Client: Which surface does this antibody Fv cover on its target, a DUF1918 domain-containing protein from Actinomycetes?

Target: MKAQPGDWLIVERGDVDHHARRGRIEEVRGPDGTPPFVVQWSDSDHTVLVAPGPDAHVLTEAEATKSR

Starting Fv: VH: EVQLVESGPALVKPTQTLTLTCSFSGFSVSDSNIFISWIRQPPGKALEWLALINPGSANDYITYSSSLKTRLTISKDTSKSQVVLTMTNMDPVDTATYYCARFYMESDGGGSYVDLWGRGTLVTVSS VL: QPVLTQPPSASGTPGQRVTISCSGSSSNIEKGGASWYQQVPGTAPKLLIYGNSNRPSGVPDRFSGSKSATSASLAISGLQSEDEADYYCAALDLDDGGEFVFGGGTKLTVL

Predicted complex (target, then binder):
């Protein structure tokens, strides 16, 4: 999984009553665009360092705009 | 069965380089949210985090304790399921139990934590 | 290096509720998840609480955690003699690329 600042992290949730968590990737801390990422979640006032697992994927800003 | 096993010398002389190996098994390292960490504890004292590495082939993410960064090198051999720590210029104050640990960063920002500890190996630094 | 501050000791009698505090900062406890570890003397630590308040499988529900601003708290209700141990808080500090930091530890005595 690779990303750059401005991309979006989408974390899928296993509960059918909850929507996927969405956050803007502010920084990339791994080498060559790899995790971990500093993420600003849409539902939070804080940034957090995350390492995405198999339940997550990255969208470019253009892809995230089209998928609304 | 998930296991972490530390190996290395029990006794090191001052100024020597310490090499410790963590052999791990029973879990996948293909996920980017799993890390191997080294943590030490001097006798009767607090836990001190040393370093962290992604043990798989997904990337080469590495971090070190800022206070010990110049003395530490962490590396991996993914084909052997091993992580190696070296610490240069050992001193009697470095006498401690050294732990290998499995570390997670949650995908959804729920936390970063150690969920599994090895039993530790005591390293004594004495002339 | 950032530090998390814990009281060096705590005590209680069987059946009581005891709390252990962990004071951090905006770069660690406030932004990251706090975790708590129990260490029985002579053994490796083990995870009690992660993500401020989550219990891993096998940890009794009399152990609970919480966070308020830059501080975390571990509570042990229905205190038992086997709870006599050292307790450490920890958090990821997000300054300067990230370090995992431990508190100084709290020795809990069951009277």
């Amino acid at each position: 999984m690779k990303a750059q600042p401005g991309d979006w992290l989408i974390v899928e949730r296993g509960d059918v009553d909850h929507h996927a968590r969405r956050g803007r990737i502010e920084e990339v801390r791994g080498p060559d665009g790899t995790p971990p990422f500093v993420v600003q979640w849409s539902d939070s006032d804080h940034t957090v360092l995350v390492a995405p697992g198999p339940d997550a994927h990255v969208l470019t800003e253009a892809e995230a705009t089209k998928s609304r | 069965e998930v296991q972490l096993v530390e190996s290395g010398p029990a006794l090191v002389k001052p100024t020597q380089t310490l090499t410790l190996t963590c052999s791990f098994s029973g879990f996948s390292v293909s996920d980017s949210n799993i890390f191997i960490s080294w943590i030490r504890q001097p006798p009767g004292k607090a836990l001190e985090w040393l370093a962290l590495i992604n043990p798989g082939s997904a990337n080469d993410y590495i971090t070190y304790s800022s206070s010990l960064k110049t003395r530490l090198t962490i590396s991996k051999d993914t084909s052997k399921s091993q992580v190696v720590l070296t610490m240069t210029n050992m001193d009697p104050v470095d006498t401690a139990t050294y732990y290998c640990a499995r570390f997670y960063m949650e995908s959804d920002g729920g936390g970063s934590y150690v969920d599994l500890w090895g039993r530790g190996t005591l390293v004594t630094v004495s002339s | 290096q950032p530090v998390l501050t814990q009281p060096p000791s705590a005590s209680g009698t069987p059946g009581q509720r005891v709390t252990i505090s962990c004071s951090g900062s905006s770069s660690n406890i406030e932004k990251g998840g706090a975790s708590w570890y129990q260490q029985v003397p002579g053994t490796a630590p083990k995870l009690l609480i992660y993500g401020n308040s989550n219990r891993p499988s096998g940890v009794p529900d009399r152990f609970s955690g919480s966070k308020s601003a830059t501080s975390a708290s571990l509570a042990i209700s229905g205190l038992q003699s086997e709870d006599e141990a050292d307790y450490y808080c920890a958090a990821l500090d997000l300054d300067d690329g990230g370090e995992f930091v431990f508190g100084g530890g709290t020795k809990l005595t069951v009277l």

Consultant: Mainly the strand containing Val48 and Leu49, the following loop with Ala51 and Pro52, and nearby Arg21, Arg29 and Pro36. Numbering is sequential along each chain, and residues without a heavy-chain or light-chain label are the target's. Every structure and outcome here is computed, not measured.

Client: The first trial combines heavy-chain Tyr61→Trp and light-chain Lys31→Arg. Does that improve or worsen predicted binding?

Consultant: It worsens it, so the start remains the reference. The CDR-H2 tyrosine rests against Arg29 and Pro36, while the CDR-L1 lysine grazes His46 through Val48. Both replacements are larger and may crowd the interface, but the variant has no reliable pose.

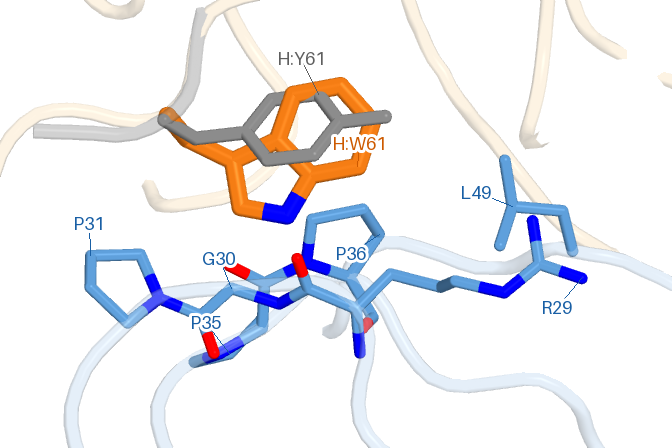
Heavy-chain Tyr61→Trp overlaid on the reference pose near Arg29 and Pro36, with the old side chain gray, the new orange and target residues blue. In every panel, a dashed line is a polar contact in that particular model; the discussion ignores those that don't recur across predictions.

Client: Are heavy-chain Asn33→Leu and Ser107→Ala expected to enhance or reduce affinity?

Consultant: They are expected to reduce it. The CDR-H1 asparagine lies against Ala51, and the CDR-H3 serine meets Pro52 and hydrogen-bonds to Asp55. Alanine cannot make that bond, though the variant's placement is too uncertain to confirm a cause.

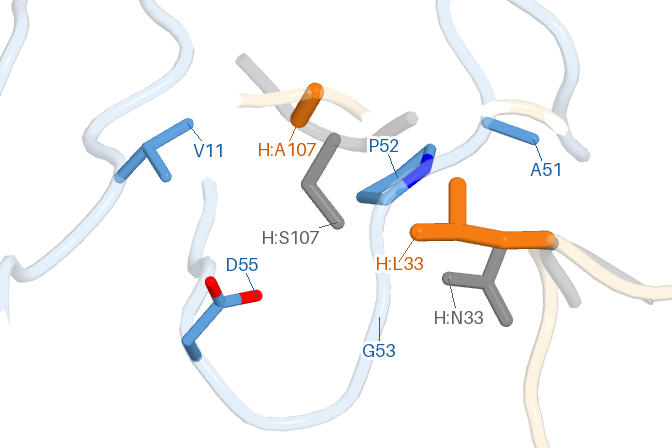
Heavy-chain Ser107→Ala and Asn33→Leu overlaid near Ala51, Pro52 and Asp55.

Client: Would heavy-chain Ser107→Gly with light-chain Gly97→Ser be preferred over the reference?

Consultant: No, the reference is predicted to bind better. The hydroxyl serving Asp55 disappears again, and a side chain appears where CDR-L3 skims Arg29. No dependable pose shows which matters.

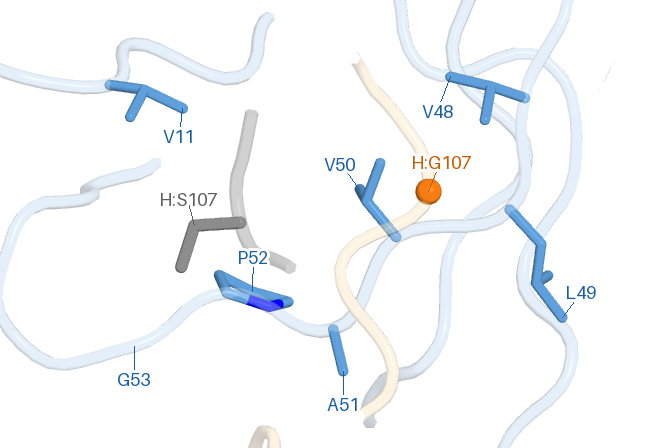
Heavy-chain Ser107→Gly overlaid near Ala51, Pro52 and Gly53.

Client: What would you expect from heavy-chain Asp60→His and Glu106→Ile?

Consultant: Expect weaker binding, likely. The aspartate only brushes Pro31, and the glutamate Val50 and Ala51. Two negative charges go, but those faint contacts and an unresolved pose leave the loss unexplained.

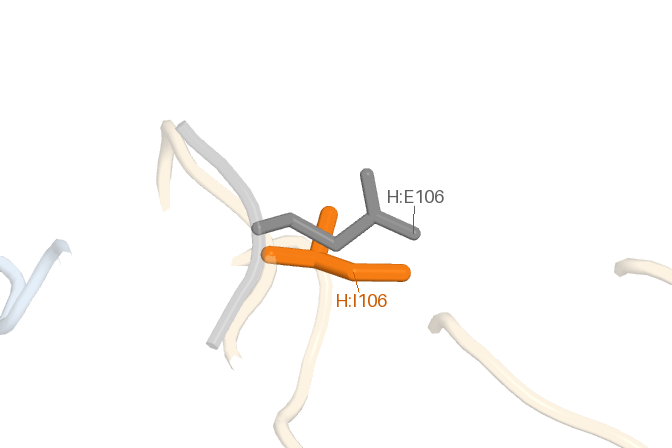
Heavy-chain Glu106→Ile overlaid, with no target residue close enough to draw.

Client: Would heavy-chain Ser107→Gly with light-chain Gly98→Arg bind better or worse?

Consultant: Worse than the reference, by prediction, and with no settled pose. Besides the missing hydroxyl, a positive side chain replaces a glycine beside Arg29, which could cause repulsion.

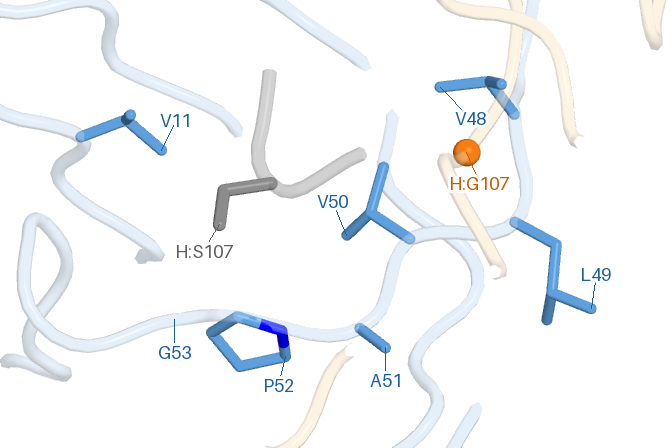
Heavy-chain Ser107→Gly overlaid near Val11, Val50 and Pro52.

Client: Does binding survive heavy-chain Asp108→Gly and light-chain Gly32→Asp intact?

Consultant: Yes, and it is predicted to improve, making this the new reference. The heavy-chain aspartate's backbone hydrogen bond to Arg21 gives way to glancing contact with Val11 and Arg21. The light-chain aspartate edges up to Val48, and heavy-chain Asn33 gains contact with Gly53. Glycine may let CDR-H3 settle more comfortably, but the contacts explain little.

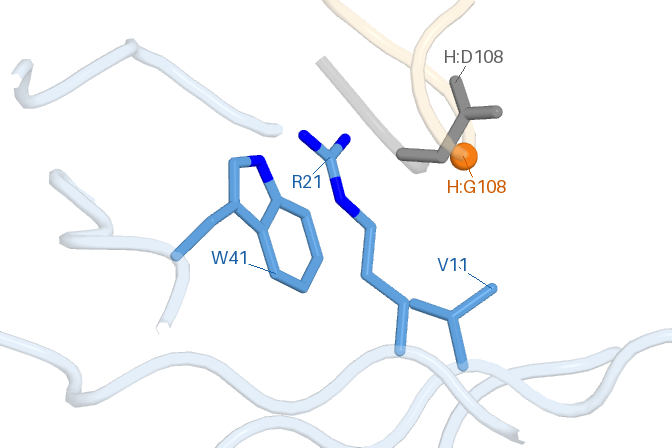
Heavy-chain Asp108→Gly beside Val11, Arg21 and Trp41.

Client: Do heavy-chain Tyr61→Ser and Gly109→His improve or worsen binding?

Consultant: They worsen predicted binding greatly, leaving no trustworthy pose. Serine cannot cover Arg29 and Pro36 as the ring does, and histidine adds bulk near Arg21. Either could be responsible.

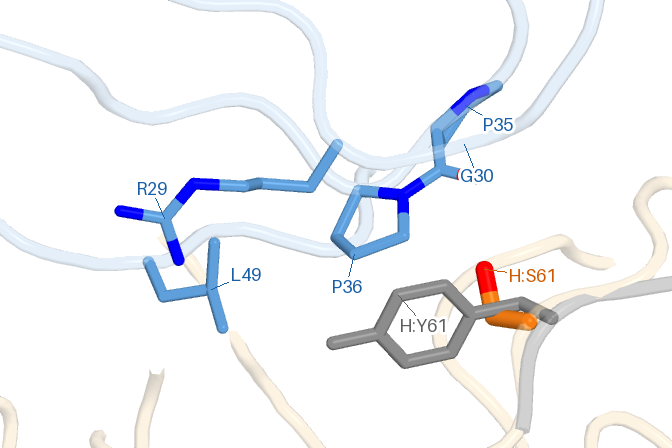
Heavy-chain Tyr61→Ser overlaid near Arg29, Pro35 and Pro36.

Client: Are heavy-chain Asn59→Pro and Ser112→Asn, with light-chain Gly98→Val, expected to enhance or reduce affinity?

Consultant: They are expected to enhance it greatly, and all are carried forward. Proline gives up the asparagine's contact with Pro31 and hydrogen bonds to Thr34 and Pro35. The other positions, previously without steady contact, engage Leu49: heavy-chain Asn112 hydrogen-bonds to its backbone, and light-chain Val98 nestles against it.

Heavy-chain Glu106 also gains a backbone hydrogen bond with Ala51, heavy-chain Gly108 one with Arg21, and light-chain Lys31 a salt bridge with Glu27. Heavy-chain Asn33, Phe35 and Tyr61 lose contact with Gly53, Ala51 and Arg29, respectively. Gripping the strand seems to outweigh these losses, though no single mutation can take the credit.

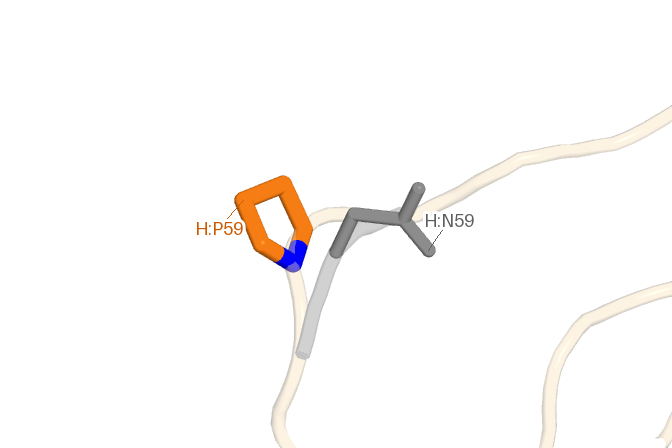
Heavy-chain Asn59→Pro with the old binder overlaid on the new pose and no target residue close enough to draw.

Client: Would heavy-chain Ser57→Gln with light-chain Asp95→Gly be preferred over the reference?

Consultant: Yes, it is predicted to bind better and becomes the reference. The heavy-chain position has no steady contact either way. The aspartate only grazes Arg29, whereas glycine hydrogen-bonds to it through its backbone, perhaps helped by flexibility. Light-chain Lys31 loses a backbone bond with Val48.

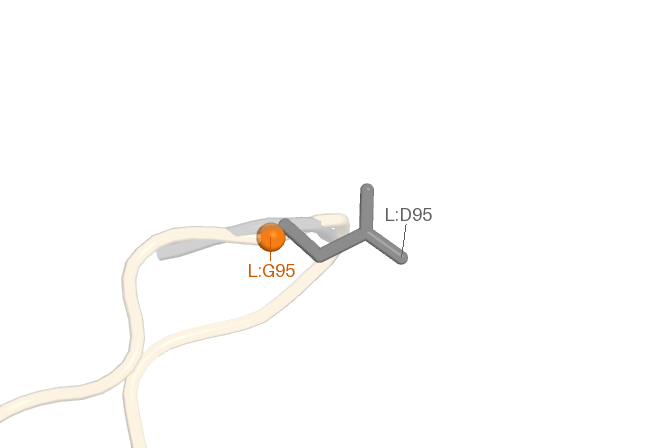
Light-chain Asp95→Gly, with no target residue close enough to draw.

Client: What would you expect from heavy-chain Tyr61→Val and light-chain Asp32→Ser?

Consultant: Expect much weaker binding. Valine keeps Pro36 and adds Pro35 and Ala51, but serine loses the aspartate's hydrogen bond to the Leu49 backbone, merely brushing His46 and Thr47. The binder shifts, heavy-chain Met105 leaves Pro36 and Ala51, and heavy-chain Asp31 approaches the like-charged Asp55. The new contacts apparently cannot compensate.

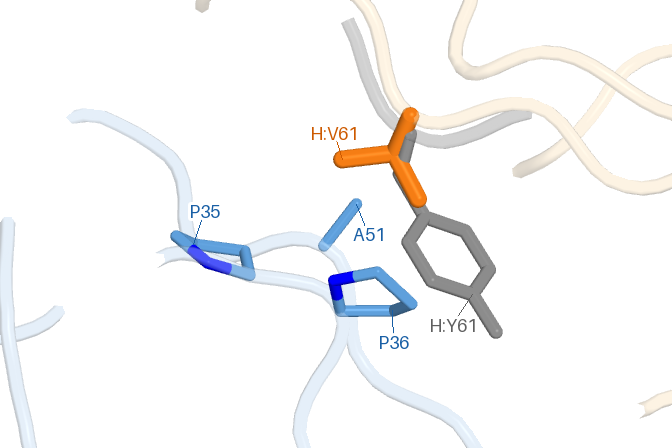
Heavy-chain Tyr61→Val near Pro35, Pro36 and Ala51, with the old binder overlaid on the new pose.

Client: Would light-chain Leu94→Tyr and Gly95→Val bind better or worse?

Consultant: Far worse than the reference, by prediction. Both original backbones hydrogen-bond to Arg29, and the leucine leans on Leu49. A ring and a branched side chain may distort this loop, though no credible pose emerges.

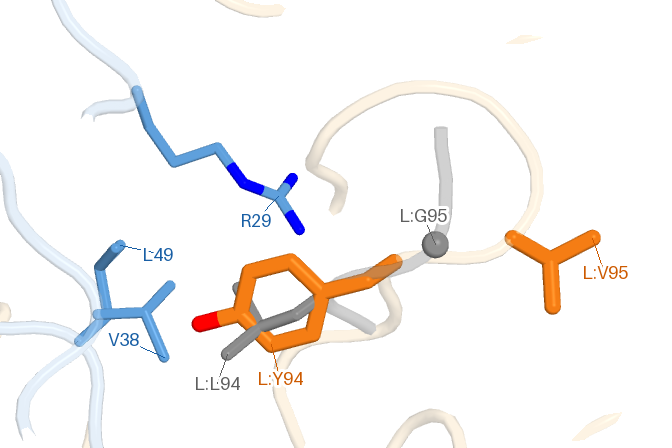
Light-chain Leu94→Tyr and Gly95→Val overlaid near Arg29, Val38 and Leu49.

Client: Does binding survive heavy-chain Ser107→Ile and light-chain Asp32→Tyr intact?

Consultant: No, predicted binding weakens sharply, and the pose is uncertain. The serine now sits lightly among Val11, Trp41 and Val50 through Gly53, where isoleucine may not fit. Tyrosine removes the carboxylate that bonds to the Leu49 backbone.

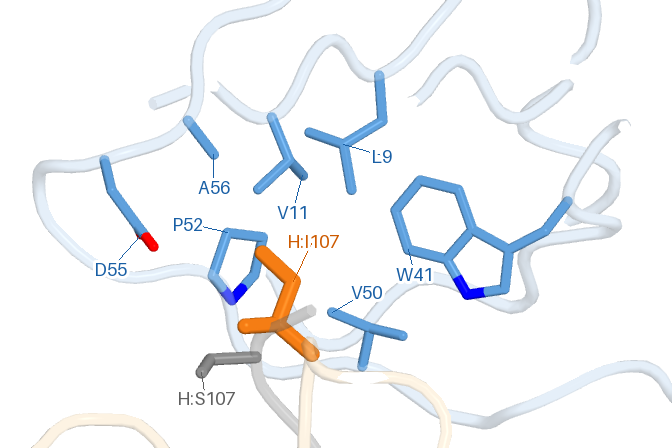
Heavy-chain Ser107→Ile among Val11, Trp41, Val50 and Pro52.

Client: Do light-chain Asn52→Asp and Gly97→Thr improve or worsen binding?

Consultant: Neither; the prediction looks neutral, so the reference stays. The CDR-L2 position skims His46 either way. Threonine loses glycine's backbone bond to Arg29, possibly offset by light-chain Lys31 gaining a backbone bond with Thr47 and light-chain Asp32 settling against Val48.

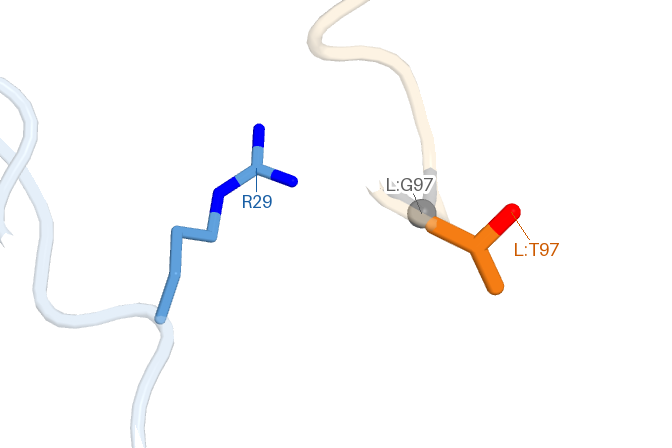
Light-chain Gly97→Thr beside Arg29.

Client: Are heavy-chain Tyr61→Met and Gly108→Ile expected to enhance or reduce affinity?

Consultant: They are expected to reduce it greatly. Yet methionine retains Pro36, isoleucine keeps the backbone bond to Arg21 while adding Val11 and Arg13, and heavy-chain Met105 takes over Val50 from heavy-chain Glu106. These contacts do not explain the drop.

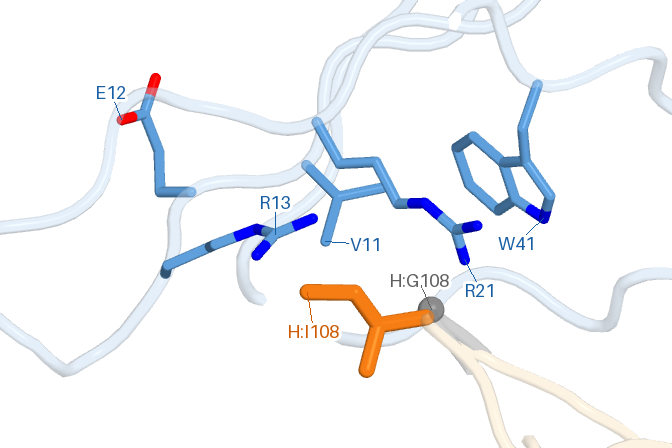
Heavy-chain Gly108→Ile beside Val11, Arg13 and Arg21.

Client: Would heavy-chain Asn33→Met, Met105→Phe and Gly109→Glu be preferred over the reference?

Consultant: No, the reference is predicted to bind far better. The asparagine and glycine only graze Ala51 and Arg21, respectively, but the original methionine spans Pro36, Leu49 and Ala51. A rigid ring may fit that patch poorly, although nothing isolates it and the pose is unreliable.

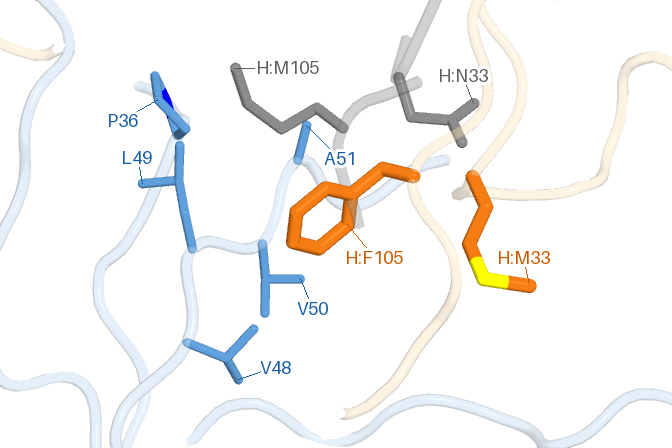
Heavy-chain Met105→Phe and Asn33→Met near Pro36, Leu49 and Ala51.

Client: Which design is best overall?

Consultant: The one carrying heavy-chain Ser57→Gln, Asn59→Pro, Asp108→Gly and Ser112→Asn, with light-chain Gly32→Asp, Asp95→Gly and Gly98→Val. It is predicted to bind far better than the start, with a confidently modelled interface.

Its sequence: VH: EVQLVESGPALVKPTQTLTLTCSFSGFSVSDSNIFISWIRQPPGKALEWLALINPGQAPDYITYSSSLKTRLTISKDTSKSQVVLTMTNMDPVDTATYYCARFYMESGGGGNYVDLWGRGTLVTVSS VL: QPVLTQPPSASGTPGQRVTISCSGSSSNIEKDGASWYQQVPGTAPKLLIYGNSNRPSGVPDRFSGSKSATSASLAISGLQSEDEADYYCAALDLGDGVEFVFGGGTKLTVL

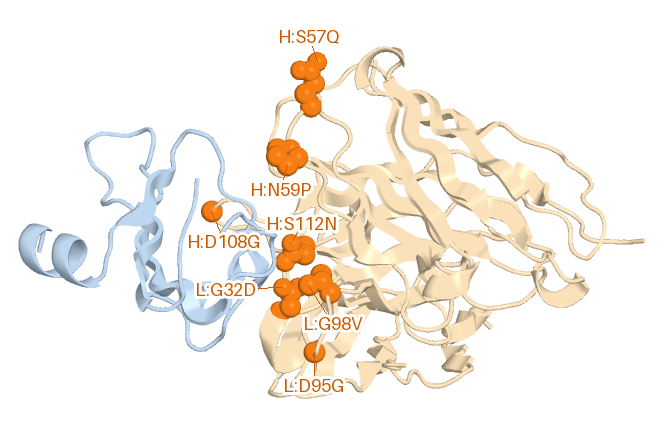
The final complex, with the target pale blue, the binder pale orange and changed side chains as orange spheres.

Client: What does this target want from a binder?

Consultant: The predictions favor a grip centred on Leu49. Aliphatic side chains surround it, from heavy-chain Met105 and light-chain Leu92, Leu94 and Val98, while polar heavy-chain Asn112 and light-chain Asp32 hydrogen-bond to its backbone. Aromatic heavy-chain Phe35 and Tyr61 cover Ala51 and Pro36.

Complementary charges flank this patch: heavy-chain Glu106 pairs with Arg21, also bonding to Trp41 and Ala51, and light-chain Lys31 pairs with Glu27. Arg29 is held by the CDR-L3 backbone, with glycine favored at light-chain position 95.

The predictions disfavor bulk at heavy-chain positions 107 through 109, larger rings in the central patch, and replacing heavy-chain Tyr61, heavy-chain Ser107 or light-chain Asp32. Since mutations always come in combination, each of these preferences remains an inference.